The binder covered two neighbouring features of its target, a DUF6950 domain-containing protein from Brevundimonas. One was a stretch of helix that offered alanine and leucine among polar and charged side chains. The other was a loop in which two glutamates lay close to a proline. The binder was a 66-residue minibinder that met this surface with its first two helices.

Target sequence: MIDERIRRAAAAEACWKRFYGKAYDPGKRDCVKLATHALIKMGHGSGPMKGLVYASEAQGLKLLRKAGFKSLPEALDARGLPRIAPAAAMQGDLIALDAGEENPFGAALTVAMADGIVLGFSQGICSTWRPLAYQAAWRL

Starting binder sequence: SAEDRRFERAYEQIFNLFLRVKAEGQRSPAHKERVRQFLRQALEVFSDDLARAERFYRQAEAVFNA

Computed backbone of the complex, before any changes:
Amino acid sequence: MIDERIRRAAAAEACWKRFYGKAYDPGKRDCVKLATHALIKMGHGSGPMKGLVYASEAQGLKLLRKAGFKSLPEALDARGLPRIAPAAAMQGDLIALDAGEENPFGAALTVAMADGIVLGFSQGICSTWRPLAYQAAWRL
Amino acid sequence: SAEDRRFERAYEQIFNLFLRVKAEGQRSPAHKERVRQFLRQALEVFSDDLARAERFYRQAEAVFNA
């Protein structure tokens, strides 16, 4: 439906407006909060991620493990969101990127923009870029 | 609380040593991998057993400094 593409563009823009250019701040501006915003704007509600309160990566990890998940991708799967090929991602979908072994969350979550661009946190700031490799993606 | 600060400190120590290992250019890949193995073990138990995570961190640190 033509309305879906307009909705996706608006959701992607809403995520960009809220986060683009903002400094990383665990619990306020991070990939979990970005992904939650995308979920809300695409009509999925925030579910278990709504109202999560933490002020550090350490606290966030504790909450993730307490919820029964070893990684952010696992938590997204538990929401019942369909996995898709990253190349099939449309605006507003979620894309997981590798985040290094020092990152115990299993991925850095990003929001798909147009033309293979993602919105996400990189080097302490929310920015846009075209990744060279993808770990996974989910249809929102 | 003191427990919360201990928790945060341990996480920061583990994270920082991962970065130091990544930046290390003078040690063999096998040596760096041994340090990373202890750090992965620390993160695995971190949320359930902080004392054990701290012990894994100390083992990683000892290998890194050897």

Nothing here was measured: all structures and binding effects were computational predictions. Each mutant was made from the baseline, the best design up to that point, and was compared with it.

## Mutant 1: Y11M

The sequence containing Y11M was predicted to bind the target far more loosely. In the starting design, Y11 on binder helix 1 hydrogen-bonded to target E57 and lay against E57, A58, L61 and P104, spanning helix and loop. The mutant could not be placed reliably on the target, which suggested that a flexible methionine was a poor substitute for the broad ring.

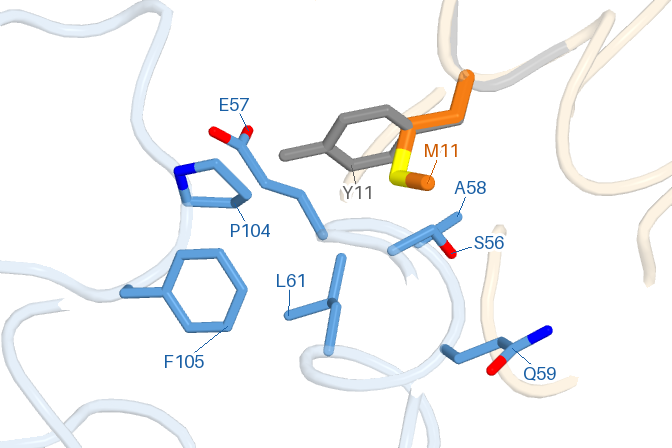
Y11M laid onto the earlier design's pose, with the old side chain gray, the new one orange and target residues, including E57, A58, L61 and P104, blue. Here and below, any dashes link polar atoms that lie close in one sampled model; some don't hold up in repeat predictions, and the text doesn't count them.

## Mutant 2: S47T

In predicted binding, S47T made the binder far superior to the baseline. S47 on helix 2 had touched only target R65. Threonine reached L61 and K62 as well and hydrogen-bonded to R65, while binder E44 gained a backbone hydrogen bond with the same arginine. The added methyl group probably improved the fit while preserving a useful hydroxyl. This mutant became the baseline.

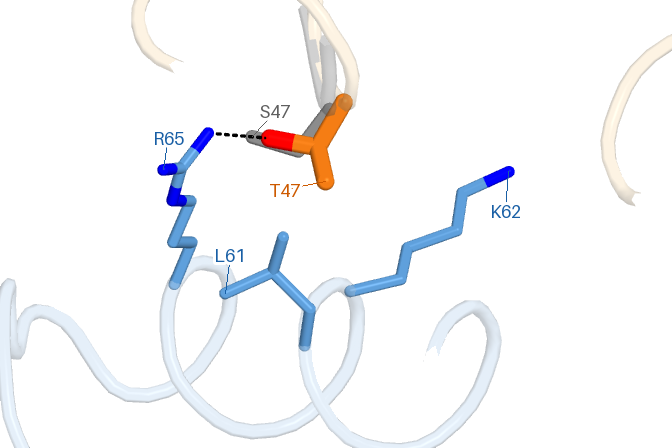
S47T beside target L61, K62 and R65.

## Mutant 3: F46Y

Taken on its own, F46Y appeared to disfavor binding in the model. The helix 2 phenylalanine had rested on target A58, whereas tyrosine rested on L61. Both partners were nonpolar, so the extra hydroxyl may have been awkward to accommodate. The binder kept F46.

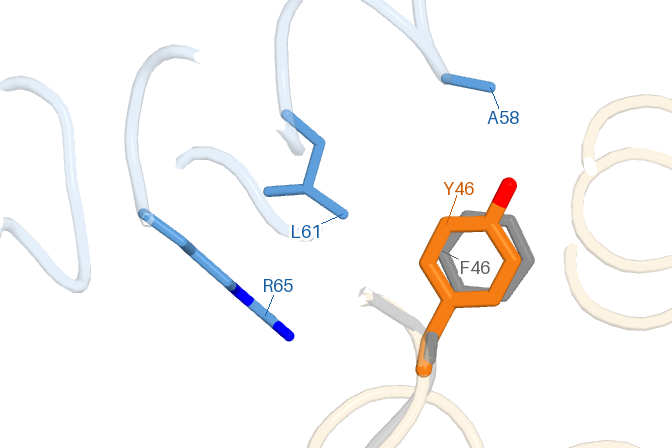
F46Y with target A58, L61 and R65.

## Mutant 4: F15K+F46D

The modelled interaction of F15K+F46D lost much strength against the baseline. On helix 1, K15 exchanged the phenylalanine's contact with target E102 for a salt bridge to E57, while D46 made no lasting contact. Helix 1 gained other contacts, but binder T47 lost target L61 and binder E44 lost its bond to target R65. A carboxylate plausibly suited the nonpolar patch poorly, although this pair alone could not assign the blame. Neither replacement was kept.

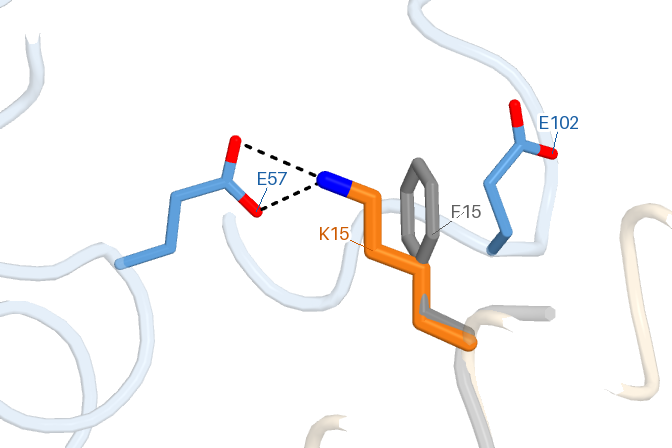
F15K with target E57 and E102.

## Mutant 5: Y11K+R36H

Relative to the baseline, Y11K+R36H greatly weakened the predicted association. The pair removed both the ring that spanned the target's helix and loop and a helix 2 arginine that had formed a salt bridge with target E101. No dependable bound arrangement emerged, and the two effects could not be separated. The baseline stood.

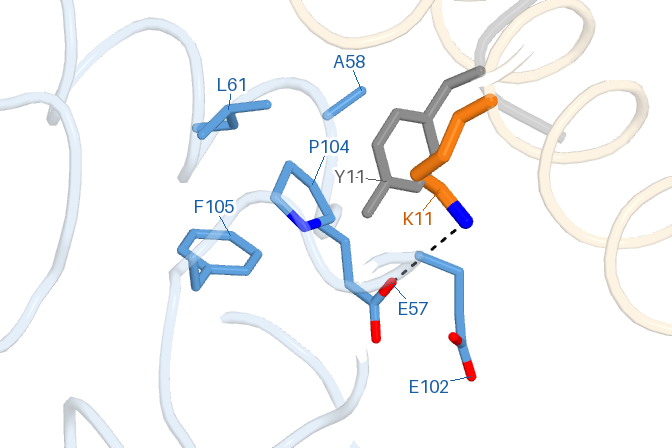
Y11K among target residues including E57, A58, L61 and P104.

## Mutant 6: F15R+R40A

Introduced into the binder, F15R+R40A roughly conserved the computed affinity. R15 stayed against target E102, as phenylalanine had, and added a hydrogen bond to its backbone and a salt bridge to E57. On helix 2, A40 gave up the arginine's salt bridge to target E101. Gain and loss may have cancelled, or both may have been small. The pair was not carried forward.

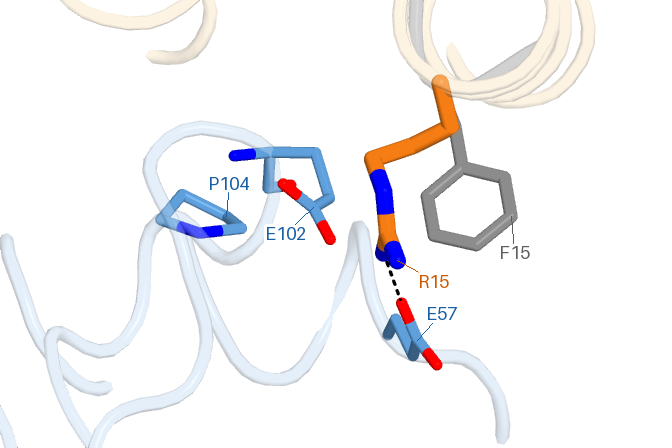
F15R near target E57, E102 and P104.

## Mutant 7: Y11M+F15L

The sequence containing Y11M+F15L was expected to bind much more loosely. M11 touched target E57, A58, L61 and P104 but lacked the tyrosine's hydrogen bond, and L15 touched P104 in addition to E102. Elsewhere, binder F7 lost target A58 and binder E44 lost target R65. Given the result for Y11M alone, the missing tyrosine was the likelier cause. Both replacements were dropped.

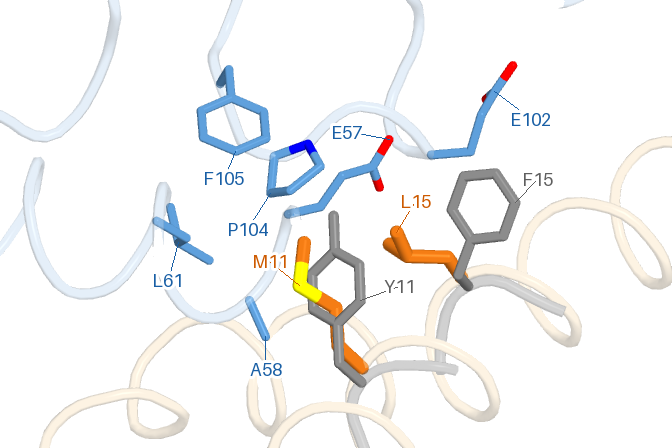
Y11M+F15L with target residues including E57, A58, L61, E102 and P104.

## Mutant 8: F7M

F7M left the binder about on par with the baseline in predicted binding. The helix 1 phenylalanine had lain against target A58 and K62, and methionine lay against A58 and Q59. An aromatic ring thus seemed unnecessary here if another sizeable nonpolar side chain covered the alanine. The baseline did not change.

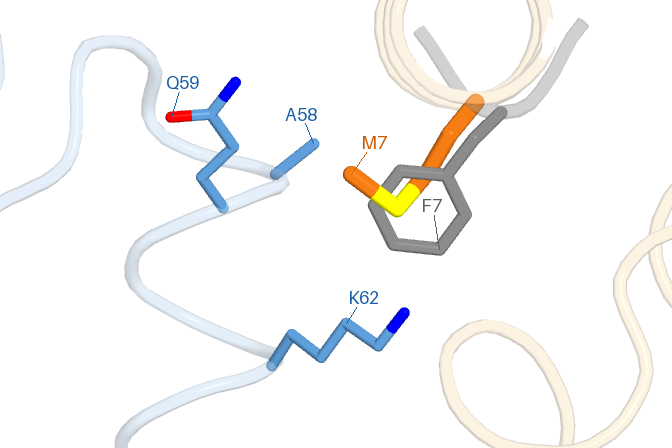
F7M beside target A58, Q59 and K62.

## Mutant 9: F18R

By itself, F18R appeared to disfavor modelled binding strongly. F18 on helix 1 had covered target E101 and E102. Arginine retained only E102, hydrogen-bonding to its backbone, while binder F15 and L19 lost that glutamate and binder Y11 lost target P104. A positive charge might seem a natural match for an acidic loop, but the flat ring probably helped seat the loop against its neighbours. F18 was retained.

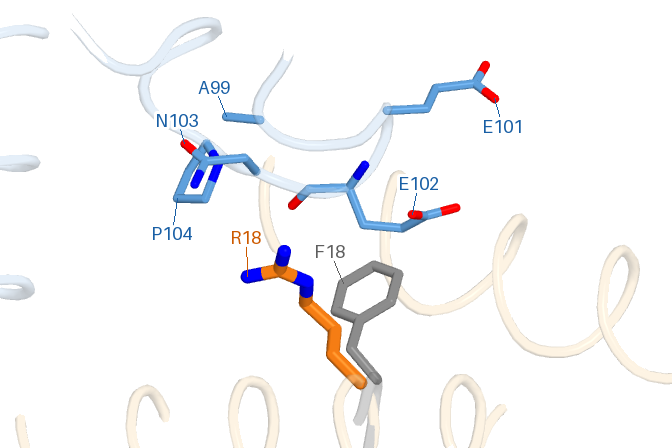
F18R at the target loop containing E101, E102, N103 and P104.

## Mutant 10: R36E+F46Y

The computed interaction of R36E+F46Y fell far below the strength of the baseline, and its position on the target was uncertain. R36E put a negative charge where arginine had paired with target E101, while F46Y, at the contact with target A58, had already been unfavorable alone. Charge repulsion plausibly added to that penalty. Neither was adopted.

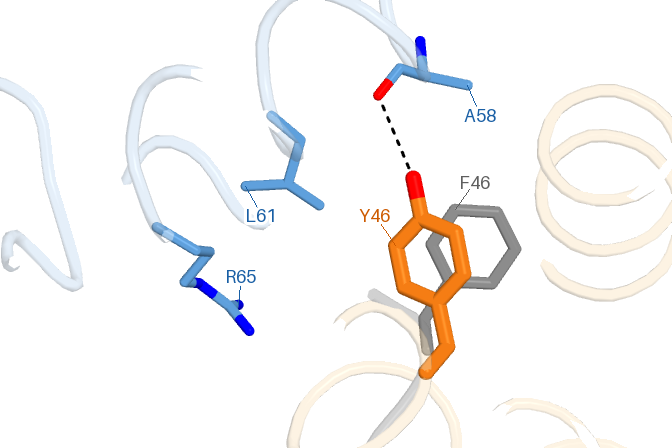
F46Y near target A58, L61 and R65.

## Mutant 11: F7M+L43Q

Relative to the baseline, F7M+L43Q strengthened the predicted association. On helix 2, Q43 preserved the leucine's contact with target P104 and its backbone hydrogen bond with R65, and added a hydrogen bond to the backbone of E101. M7 kept target A58 but not K62. Because F7M alone had been neutral, the gain most likely came from glutamine, whose amide could bond where leucine could only pack. The pair entered the baseline.

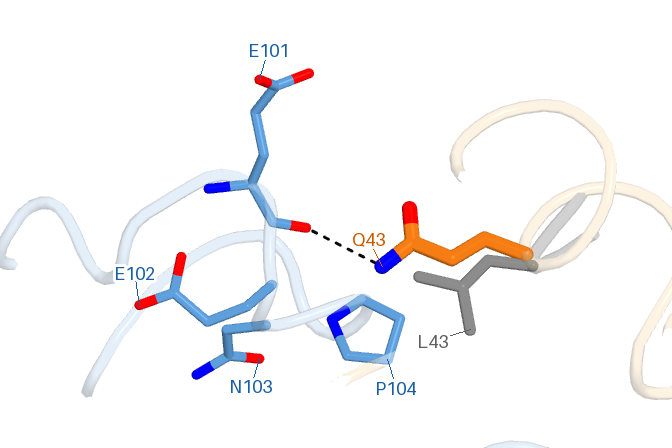
L43Q with target E101, E102, N103 and P104.

## Mutant 12: F15K

Introduced alone, F15K gave a predicted affinity that was essentially conserved. Lysine maintained the contact with target E102 and added a salt bridge to E57, whose benefit was perhaps offset by the cost of drawing charges out of water. Although the baseline had since changed, this pointed to F46D as the main liability in mutant 4. F15 stayed.

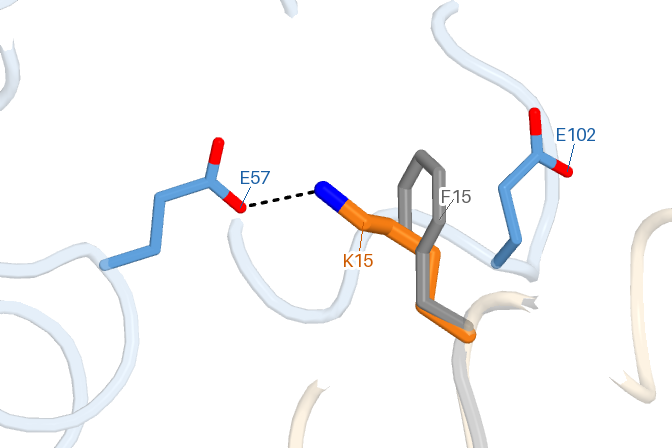
F15K beside target E57 and E102.

## Mutant 13: F15D+K22N

The sequence containing F15D+K22N bound far more loosely in the model. D15 lost the phenylalanine's hold on target E102, and farther along helix 1, N22 offered that glutamate a hydrogen bond in place of a salt bridge. Binder F18, L19 and Q43 each lost a loop contact too. Both replacements made the binder more negative beside an acidic loop, a likely reason for the decline. They were discarded.

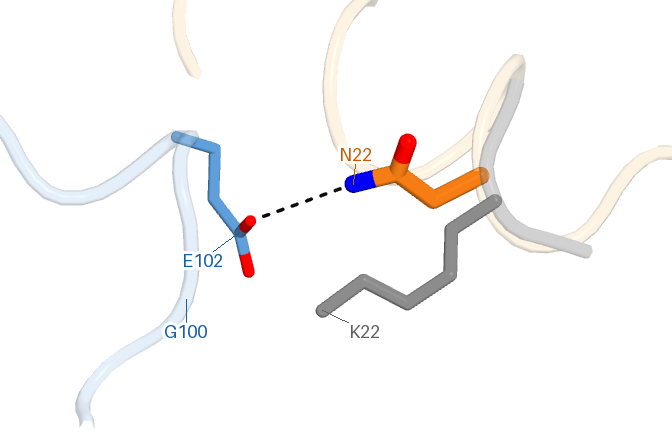
K22N near target G100 and E102.

## Mutant 14: H31R

In terms of computed binding, H31R put the binder roughly level with the baseline. Neither histidine nor arginine at this helix 2 position engaged the target consistently, so the added charge presumably had no partner within reach. It was not kept.

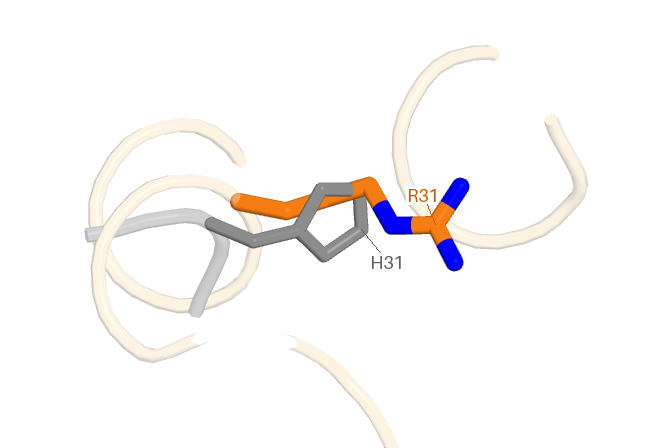
H31R, with no target residue close enough to be drawn.

## Mutant 15: E8D+F46L

Taken together, E8D+F46L appeared to favor predicted binding. On helix 1, the shorter D8 kept the hydrogen bond to target S56 without the glutamate's packing. L46 only grazed target L61 and R65, whereas phenylalanine had pressed on A58 and L61. Meanwhile binder M7, Y11 and T47 gained interactions with target K62, L61 and R65, respectively. Smaller side chains may have let these neighbours settle closer, though neither replacement could be credited separately. Both joined the baseline.

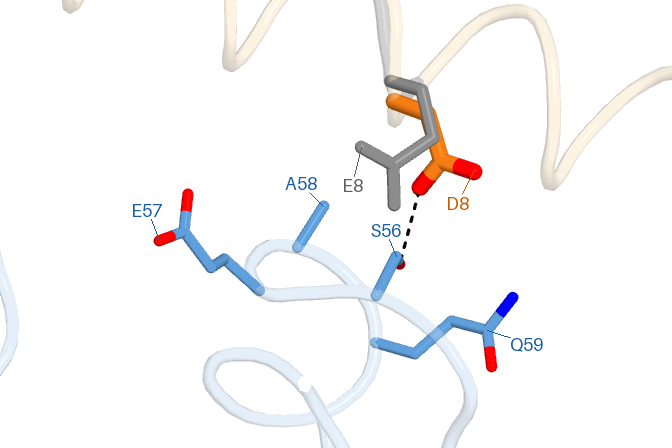
E8D with target S56, E57, A58 and Q59.

## Mutant 16: M7V+Q43A

The interaction made by M7V+Q43A lost a great deal of its predicted strength. Methionine had reached target A58, Q59 and K62, but valine scarcely brushed A58. A43 kept the backbone bond with target R65 while losing the glutamine's contact with P104 and its hydrogen bonds to the E101 and E102 backbone. Binder R36 also lost its salt bridge. One or both side chains were probably too short, and the baseline stood.

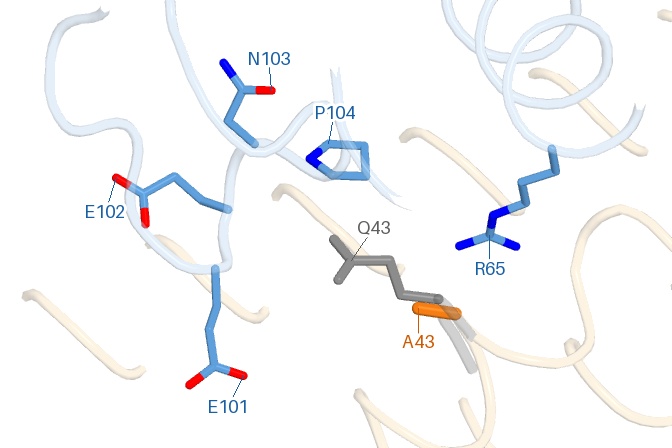
Q43A with target R65 and loop residues E101 to P104.

## Mutant 17: D4R

Relative to the baseline, D4R did not appreciably alter the modelled association. Near the start of helix 1, aspartate had hardly reached target Q59, whereas the longer arginine lay against it. This contact was presumably too peripheral to matter, and D4 remained.

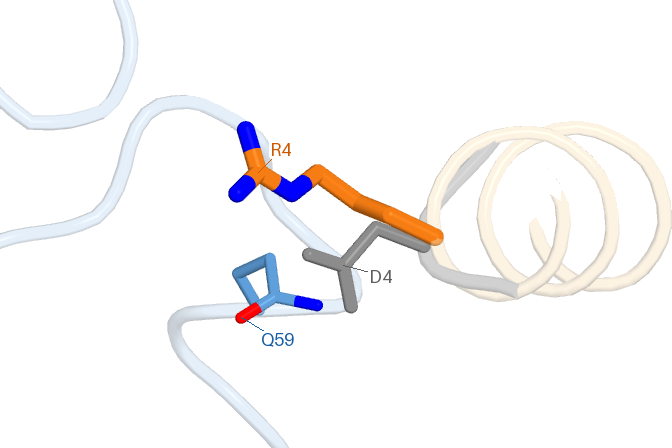
D4R beside target Q59.

## Mutant 18: F18H+Q43F

Introduced together, F18H+Q43F left the expected affinity about the same. H18 covered target E101 and E102 as phenylalanine had, and hydrogen-bonded to the E101 backbone. F43 lost the glutamine's hydrogen bonds to the loop but lay against target E102 and P104. Target E101 also lost its salt bridge with binder R36 and came near the like charge of binder E33. These changes may have balanced, and the pair was not adopted.

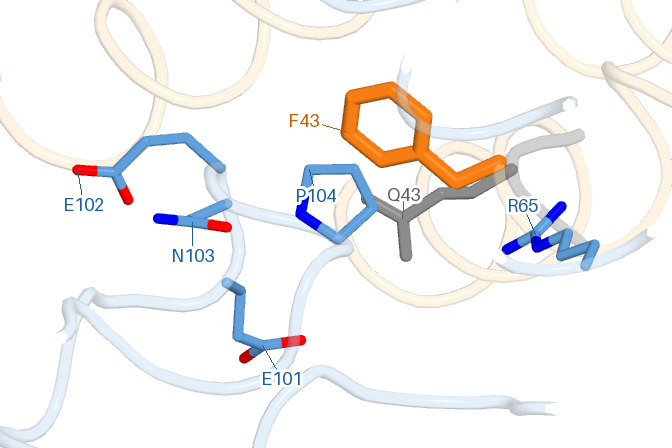
Q43F near target R65 and loop residues E101 to P104.

## The best design and the target's preferences

Mutant 15 ranked highest. It carried F7M+E8D+L43Q+F46L+S47T, had a confidently modelled interface and was predicted to bind far better than the starting design.

Final binder sequence: SAEDRRMDRAYEQIFNLFLRVKAEGQRSPAHKERVRQFLRQAQEVLTDDLARAERFYRQAEAVFNA

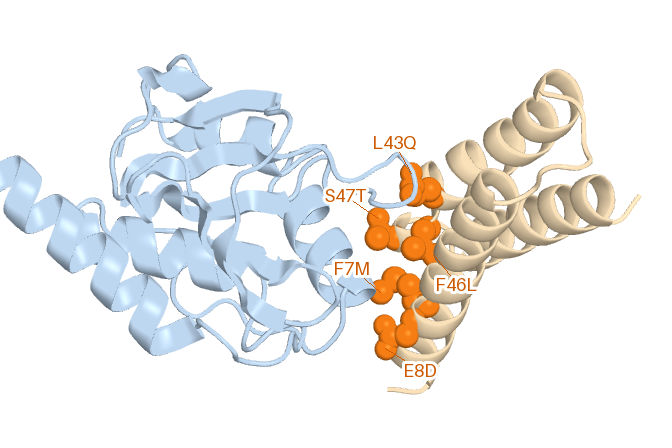
The final complex, with the target pale blue, the binder pale orange and side chains that differ from the start as orange spheres.

Against the target helix, the predictions favored tyrosine at binder position 11, whose ring also reached the loop, and threonine at 47, which combined packing with a hydrogen bond to target R65. Position 7 accepted methionine or phenylalanine. Position 46 did best when nonpolar, and leucine there was favored in combination with aspartate at 8, the partner of target S56.

At the acidic loop, the predictions favored a ring at binder position 18 and a glutamine at 43 that could bond to the target backbone, with K22, R36 and R40 supplying positive charge. Individual salt bridges seemed negotiable, since those of R36 and R40 each disappeared in a double mutant with little net effect. Position 15 tolerated a positive side chain, while arginine at 4 or 31 brought no gain.

The changes to avoid, by these predictions, were exchanging the binder's rings at 11 or 18 for flexible chains and placing polar groups at 46. On the evidence of paired replacements only, the same held for shortening 7 and 43 together and for making the binder more negative where it faced target E101 and E102.